# Fitting a nanobody to an ASCH domain

How does a protein grip a surface that mixes charge, grease and exposed backbone? Our site has a cluster of glutamates, a helix bearing aromatic side chains, and a loop near the start of the chain. Covering the nonpolar parts is generally favorable, but every polar group we bury gives up water and needs a partner in return.

The target is an ASCH domain-containing protein from Actinomycetota: MLELGLPGSHRARLNALVMAQQKTATAGLWDEYLEEGELVEEVGEHLYLVNDLGEPIGEIEVTRVDIRKFKDVDLEFALAEGESFEDIEHWRKEHRAFWSANAEPEMQSAGHEGWRITNESLVVCVWFRLVKRNS

Our starting binder is this nanobody: QVQLQESGGGLVQAGGSLRLSCAASGYLLISFDVGWYRQAPGKEREFVAAIIGGTNLEYADSVKGRFTISRDNAKNTVYLQMNSLKPEDTAVYYCAAERVFRLGNVYWGQGTQVTVSS

Backbone model:
Amino acid sequence: MLELGLPGSHRARLNALVMAQQKTATAGLWDEYLEEGELVEEVGEHLYLVNDLGEPIGEIEVTRVDIRKFKDVDLEFALAEGESFEDIEHWRKEHRAFWSANAEPEMQSAGHEGWRITNESLVVCVWFRLVKRNS
Amino acid sequence: QVQLQESGGGLVQAGGSLRLSCAASGYLLISFDVGWYRQAPGKEREFVAAIIGGTNLEYADSVKGRFTISRDNAKNTVYLQMNSLKPEDTAVYYCAAERVFRLGNVYWGQGTQVTVSS
Repeated sequence: MLELGLPGSHRARLNALVMAQQKTATAGLWDEYLEEGELVEEVGEHLYLVNDLGEPIGEIEVTRVDIRKFKDVDLEFALAEGESFEDIEHWRKEHRAFWSANAEPEMQSAGHEGWRITNESLVVCVWFRLVKRNS
Repeated sequence: QVQLQESGGGLVQAGGSLRLSCAASGYLLISFDVGWYRQAPGKEREFVAAIIGGTNLEYADSVKGRFTISRDNAKNTVYLQMNSLKPEDTAVYYCAAERVFRLGNVYWGQGTQVTVSS
């Protein structure tokens, strides 16, 4: 099961991007996976996309997983995220701004003193495709 | 795992106010989208309010002007201020959170009961 956004308008918007095949990738911060003890998604993994009621509306398959340095995330991935990034610098600006404001204090609070988002920070790039629509 | 705990529910007369709190253990809610949902007996869970992307506030039409969602990062707590309560607001209220940018899991609290008497 894949819960793409909190229920409501945010989930509806993200689900629409996937169902229109405009969103085919998502990014995560590697250090957040480690801190939460979460496994990275695996190629070939199938996930049900759900509506606000938890009912399946479609199915995606993970097609590619790359762990890349922040500086090495490229335009192809930024466009695949489907969230209207104009270029790779726009993607970097938005993600650096968010992670410096939010992930830095979180990691430091969890005991990782001095942790900062840098060009060397690892980004989990998960690629997927829509394999089924439940009309 | 993120664990969420709601508090602040109770019995209140129509026209009254309550403030619900959602606190997290182990993680800072600053990195999460956070929302409030409610479920009355025999009904489906419905959206009440959310903070999306840290700054975008969203409300259900039925609560606009009466309810306010807010966050206190120093206390790692999200609040729902409920004013001008109506009997129709009677429900179990749930806090939900999902990490911004990384998708897949919504974490839910166990709920807090709000009962509004006429």

Every structure and every verdict on binding here comes from prediction, and none from experiment. Residues are numbered sequentially along each chain, without an antibody numbering scheme. A script makes each variant from the best design so far, which we call the working design.

## CDR3 and the target's N-terminal loop

We begin with V106T, in the binder's CDR3, which is predicted to boost binding. Valine rests against the target's Glu3 and Leu6, with its backbone hydrogen-bonded to Glu3. Threonine keeps that bond and trades the packing for a hydrogen bond to target Arg11, while the binder's Asn105 also engages Glu3. A small, less greasy residue may suit this polar spot. V106T enters the working design.

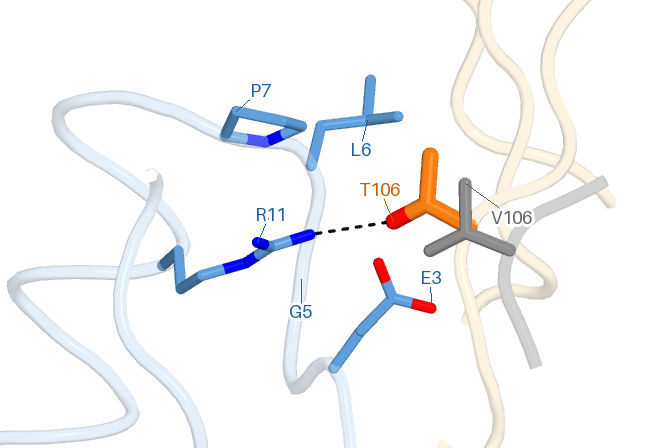
V106T beside target Glu3, Leu6 and Arg11, with the old side chain in gray, the new one in orange and target residues in blue. These views use one predicted model apiece and draw its polar contacts as dashes; the text follows the consensus of the predictions, so the two can differ.

Next come I30T and G35W in CDR1, and the pair ranks far worse. The binder's Ile30 lies against target Asn102 and Pro105, while its Gly35 only grazes target Leu6. The variant cannot be placed reliably on the target. Tryptophan may be too large for a glycine's space, but we cannot separate the changes, and we keep neither.

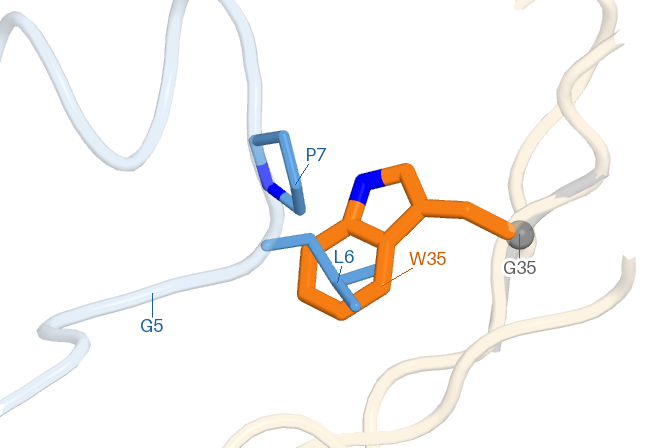
G35W, laid onto the earlier design's pose, near target Gly5, Leu6 and Pro7.

E98V, alone in CDR3, comes out behind in the prediction. Valine touches the target's Gly5 and Leu6 as glutamate does, but its side chain cannot hydrogen-bond to the Gly5 backbone. The binder's Ser31 and Asn105 lose hydrogen bonds too. Those polar losses may explain the result, and the working design is unchanged.

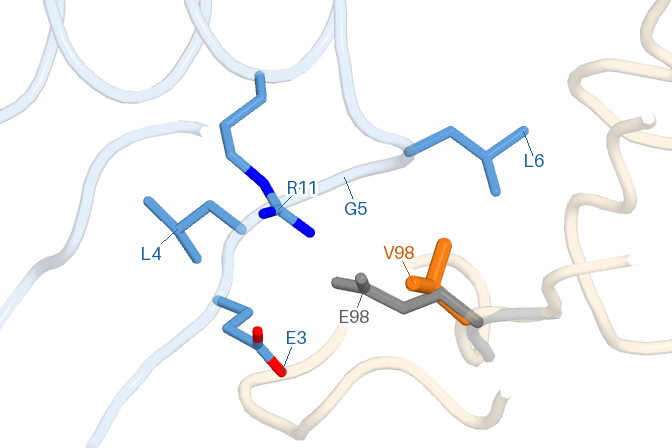
E98V alongside target Glu3 through Leu6 and Arg11.

Combining F101K with G104P is predicted to diminish binding greatly. In the working design, Phe101 nestles against target His95, Phe98 and Trp99, and the binder's Gly104 pairs backbone to backbone with target Glu3. The variant has no trustworthy pose. Lysine removes an aromatic ring, and proline restricts the backbone and lacks an amide hydrogen, so either could be responsible.

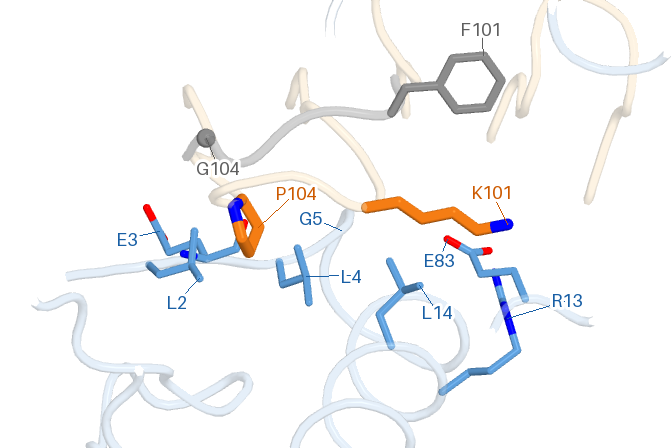
F101K and G104P, laid onto the earlier design's pose, with target residues including Glu3, Arg13 and Glu83.

With G104L and N105S, the design ranks far worse. The binder's Gly104 and Asn105 both hydrogen-bond to the backbone of target Glu3, whereas their replacements merely brush that residue. The binder's Phe101 also loses its backbone bond to target Thr26. One reading is that this turn of CDR3 no longer lies close along the target's chain.

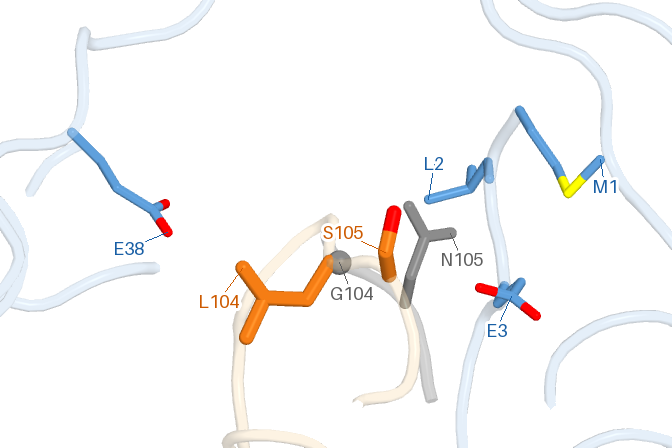
G104L and N105S near target Met1, Leu2, Glu3 and Glu38.

## CDR1, CDR3 and the target's helices

Y27R together with F101Y leaves the ranking about level. The binder's Tyr27 hydrogen-bonds to the backbone of target Glu36; arginine instead forms salt bridges with target Glu36 and Glu106. At binder position 101, tyrosine keeps the phenylalanine's aromatic contacts and backbone bond, so the site appears to accept either ring. The new salt bridges bring no net gain in this pairing, and we adopt neither change.

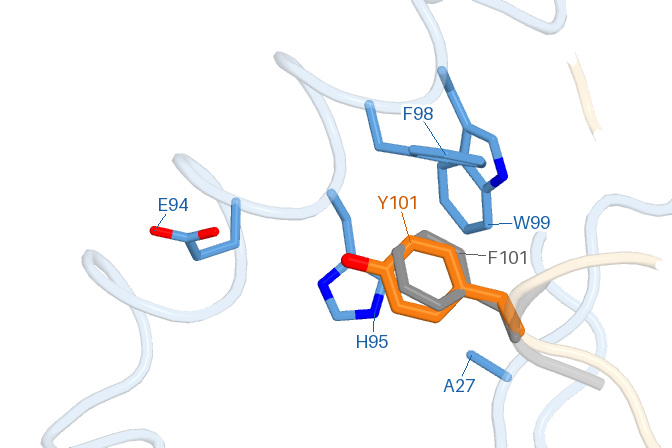
F101Y among target Ala27, Glu94, His95, Phe98 and Trp99.

Now take L28S with S31L, which comes out ahead in the prediction. The binder's Leu28 leans on target Glu106 and Ser109, and serine there offers Glu106 a hydrogen bond. At binder position 31, serine's bonds to target Asn102 and Glu106 give way to leucine packing across target Glu32, Phe98, Asn102, Ala103 and Glu106. The swap plausibly puts the hydroxyl by an acid and the hydrocarbon where it can be buried. The credit belongs to the pair, and both go forward.

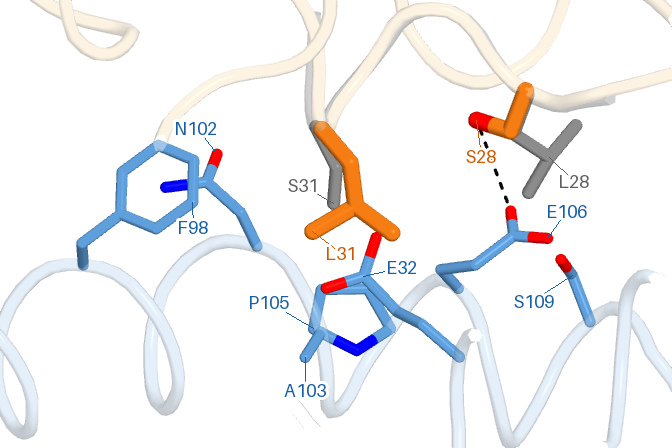
L28S and S31L with target residues including Glu32, Phe98, Asn102 and Glu106.

S28T and D33M together rank far worse. Before the changes, the binder's Ser28 bonds to target Glu106 and its Asp33 sits against target Leu6. Afterward the prediction finds no dependable arrangement, so the contacts cannot tell us which change does the harm.

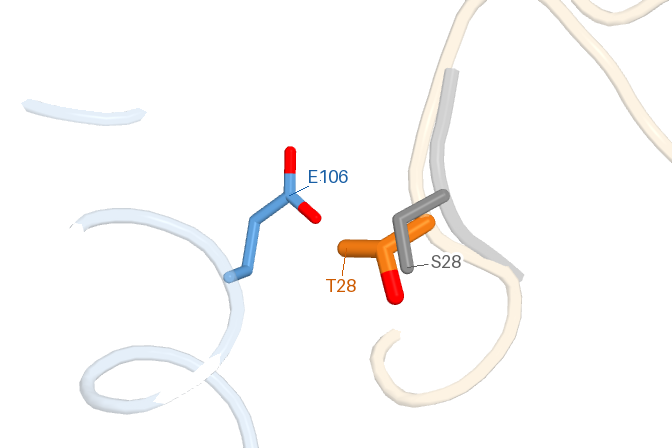
S28T, laid onto the earlier design's pose, next to target Glu106.

For L31F with E98D, predicted binding is essentially unchanged. Phenylalanine keeps the leucine's contacts with target Glu32 and Ala103 and reaches target Leu29, but gives up the rest. Aspartate preserves the salt bridge that the binder's Glu98 now makes with target Arg11, while losing the hydrogen bond to target Gly5. New bonds from the binder's Tyr27 and Arg102 may offset these losses. The working design stands.

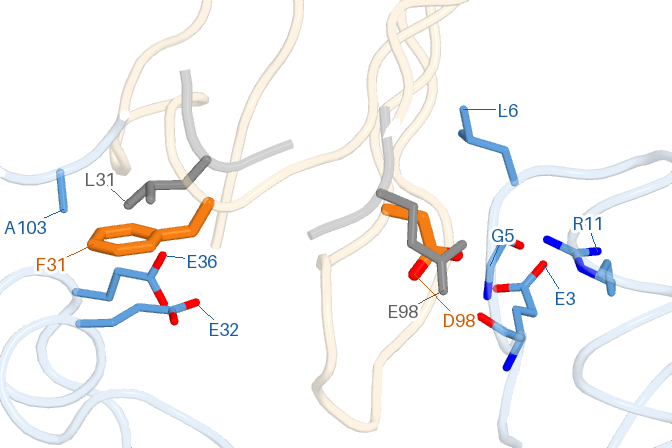
L31F and E98D with target residues including Gly5, Arg11, Leu29, Glu32 and Ala103.

The neighboring changes E98N and R99N come out far behind in the prediction. At binder position 98, asparagine finds the backbone of target Glu3 but loses the bonds to target Gly5 and Arg11. At binder position 99, arginine's salt bridges with target Glu32 and Glu36 vanish. Removing a positive charge from this acidic patch is a likely cost, although the variant does not isolate it.

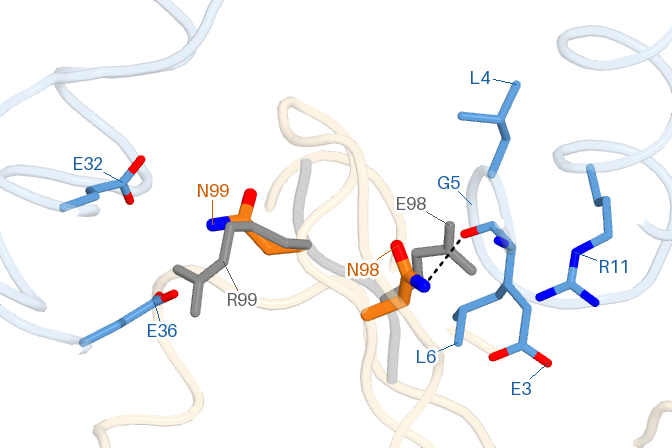
E98N and R99N with target residues including Glu3, Arg11, Glu32 and Glu36.

Back in CDR1, S28F plus G35A is predicted to diminish binding sharply. Phenylalanine still touches target Glu106 but cannot supply serine's hydrogen bond. Alanine, like the glycine before it, hardly reaches target Leu6. Farther away, the binder's Gly104 loses its backbone bond to target Glu3 and its Leu31 leaves target Phe98, which suggests a wider shift in the fit.

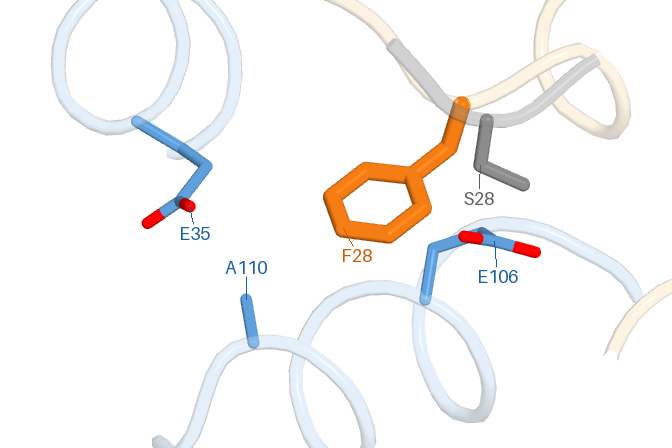
S28F near target Glu35, Glu106 and Ala110.

The variant carrying Y27F and F101I ranks far worse, and its position on the target is uncertain. The binder's Tyr27, which bonds to the backbone of target Glu36, loses its hydroxyl. Its Phe101 exchanges a flat ring for a branched chain, which may fit target His95, Phe98 and Trp99 poorly. Either loss could matter.

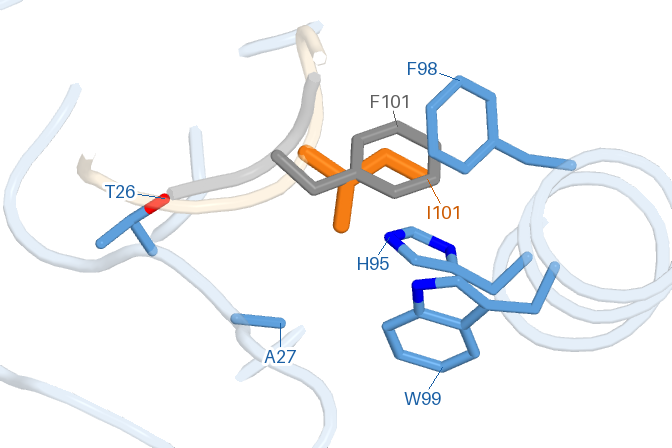
F101I with target Thr26, Ala27, His95, Phe98 and Trp99.

Pairing I30S with E98V is predicted to boost binding. The binder's Ile30 rests on target Asn102, Pro105 and Glu106, and serine replaces that packing with a hydrogen bond to the Asn102 backbone. Valine stays against target Gly5 and Leu6, giving up glutamate's hydrogen bond and salt bridge. Recall that E98V alone ranks worse in an earlier design. Serine may outweigh that cost, or the intervening CDR1 changes may have altered it; the contacts do not settle this. Both changes join the working design.

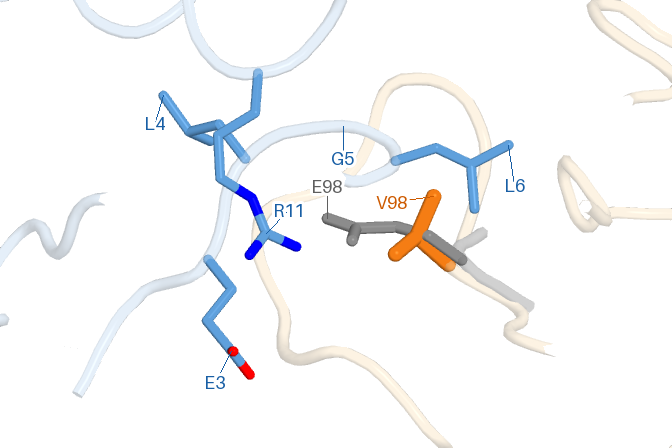
E98V beside target Glu3, Leu4, Gly5, Leu6 and Arg11.

## Around the target's charged side chains

Y27K with F32Y comes out about even in the prediction. The binder's Tyr27 now simply rests on target Glu36. Lysine adds a hydrogen bond to that residue's backbone and salt bridges with target Glu36 and Glu38. Binder position 32 goes from a glancing contact to no consistent one. As with arginine at binder position 27, the charge pairs may only repay the cost of displacing water. We keep neither change.

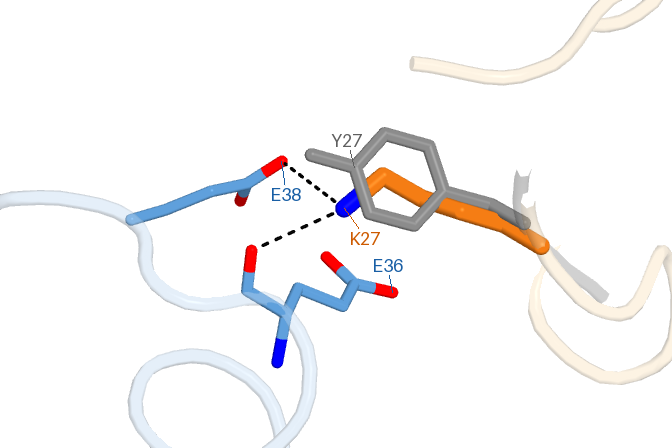
Y27K beside target Glu36 and Glu38.

T106G on its own ranks about the same. Glycine retains the backbone bond to target Glu3 and loses the side-chain bond to target Arg11, while the binder's Arg99 and Leu103 pick up contacts elsewhere. So the Arg11 bond looks dispensable here, and threonine's earlier advantage may owe something to the removal of valine. Threonine stays.

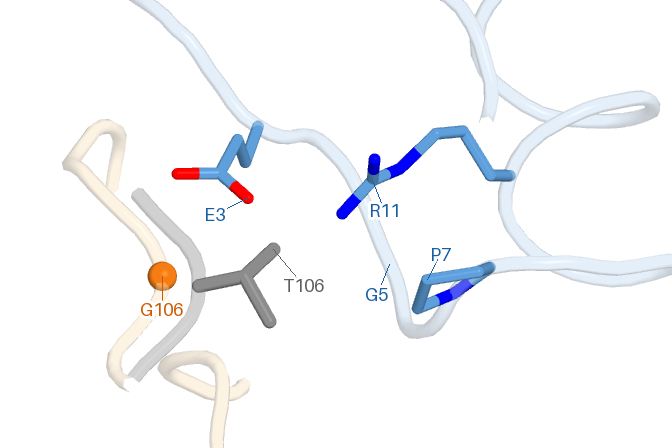
T106G with target Glu3, Gly5, Pro7 and Arg11.

G53D in CDR2, combined with T106Y, is predicted to diminish binding greatly. Aspartate, like glycine, scarcely meets target Phe98. Tyrosine lies against target Glu3 but makes neither of threonine's hydrogen bonds. Also lost are the bonds from binder Gly104 to target Glu3 and from binder Arg71 to target Asn102. The large ring may push CDR3 out of register, though the aspartate could contribute as well.

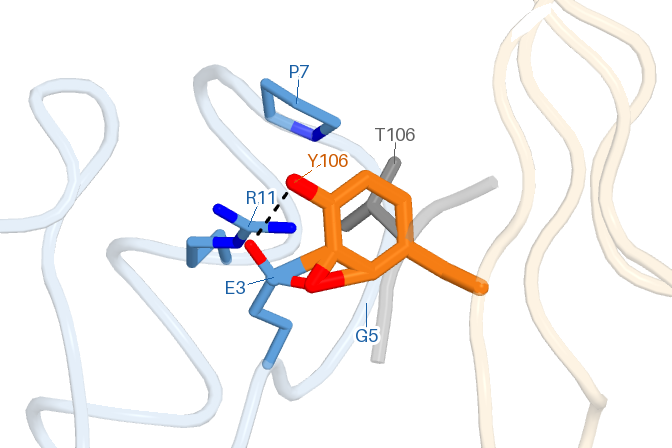
T106Y near target Glu3, Gly5, Pro7 and Arg11.

L31G with V98Q ranks worse. Glycine surrenders the leucine's packing against target Glu32, Phe98, Asn102 and Ala103. Glutamine keeps valine's contacts and adds a hydrogen bond to the backbone of target Glu3, while the binder's Ser28 and Glu58 lose their bonds to target Glu106 and His10. The missing leucine is a plausible cause, but it is not tested alone.

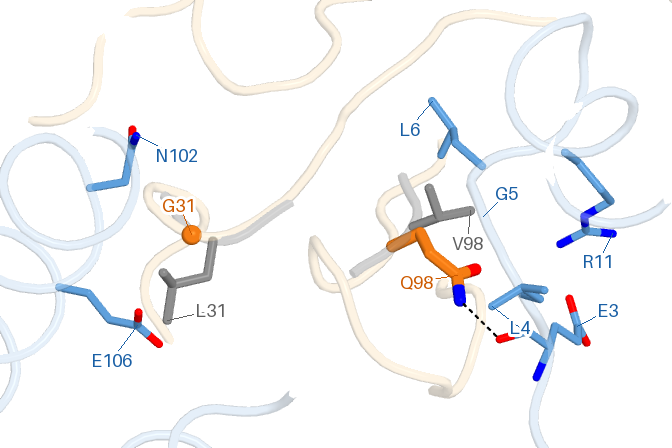
L31G and V98Q with target residues including Glu3, Leu6, Asn102 and Glu106.

## The whole interface

The best design carries L28S, I30S, S31L, E98V and V106T. It ranks far better than the start, and its interface is predicted with confidence.

Its sequence is: QVQLQESGGGLVQAGGSLRLSCAASGYSLSLFDVGWYRQAPGKEREFVAAIIGGTNLEYADSVKGRFTISRDNAKNTVYLQMNSLKPEDTAVYYCAAVRVFRLGNTYWGQGTQVTVSS

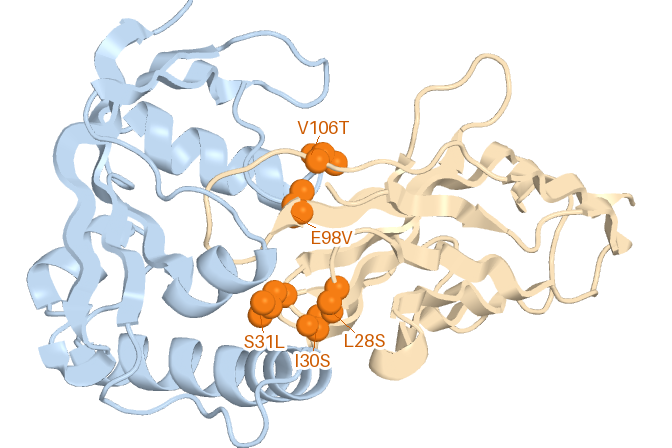
The final complex, with the target in pale blue, the binder in pale orange and the side chains that differ from the start as orange spheres.

So what does this target want from a binder? In CDR3, the predictions favor an aromatic ring at position 101, set against target His95, Phe98 and Trp99. They favor designs that keep arginines at binder positions 99 and 102, facing the target's Glu32, Glu36 and Glu38, although Arg102 is never varied. They also favor backbone bonding to target Glu3, with glycine at binder position 104 and threonine or glycine at 106. Binder position 98 covers target Gly5 and Leu6, with no clear preference for one side chain.

In CDR1, the favored pattern is serine at 28 and 30, bonding to target Glu106 and Asn102, beside a sizable hydrophobic residue at binder position 31. Extra positive charge at binder position 27 shows no predicted advantage.

The warnings come from paired changes, so each is provisional. The predictions disfavor designs that enlarge the binder's Gly35 or Gly104, put a large ring at its position 28 or 106, or strip away its side chain at 31, its charge at 99 or its aromatic ring at 101.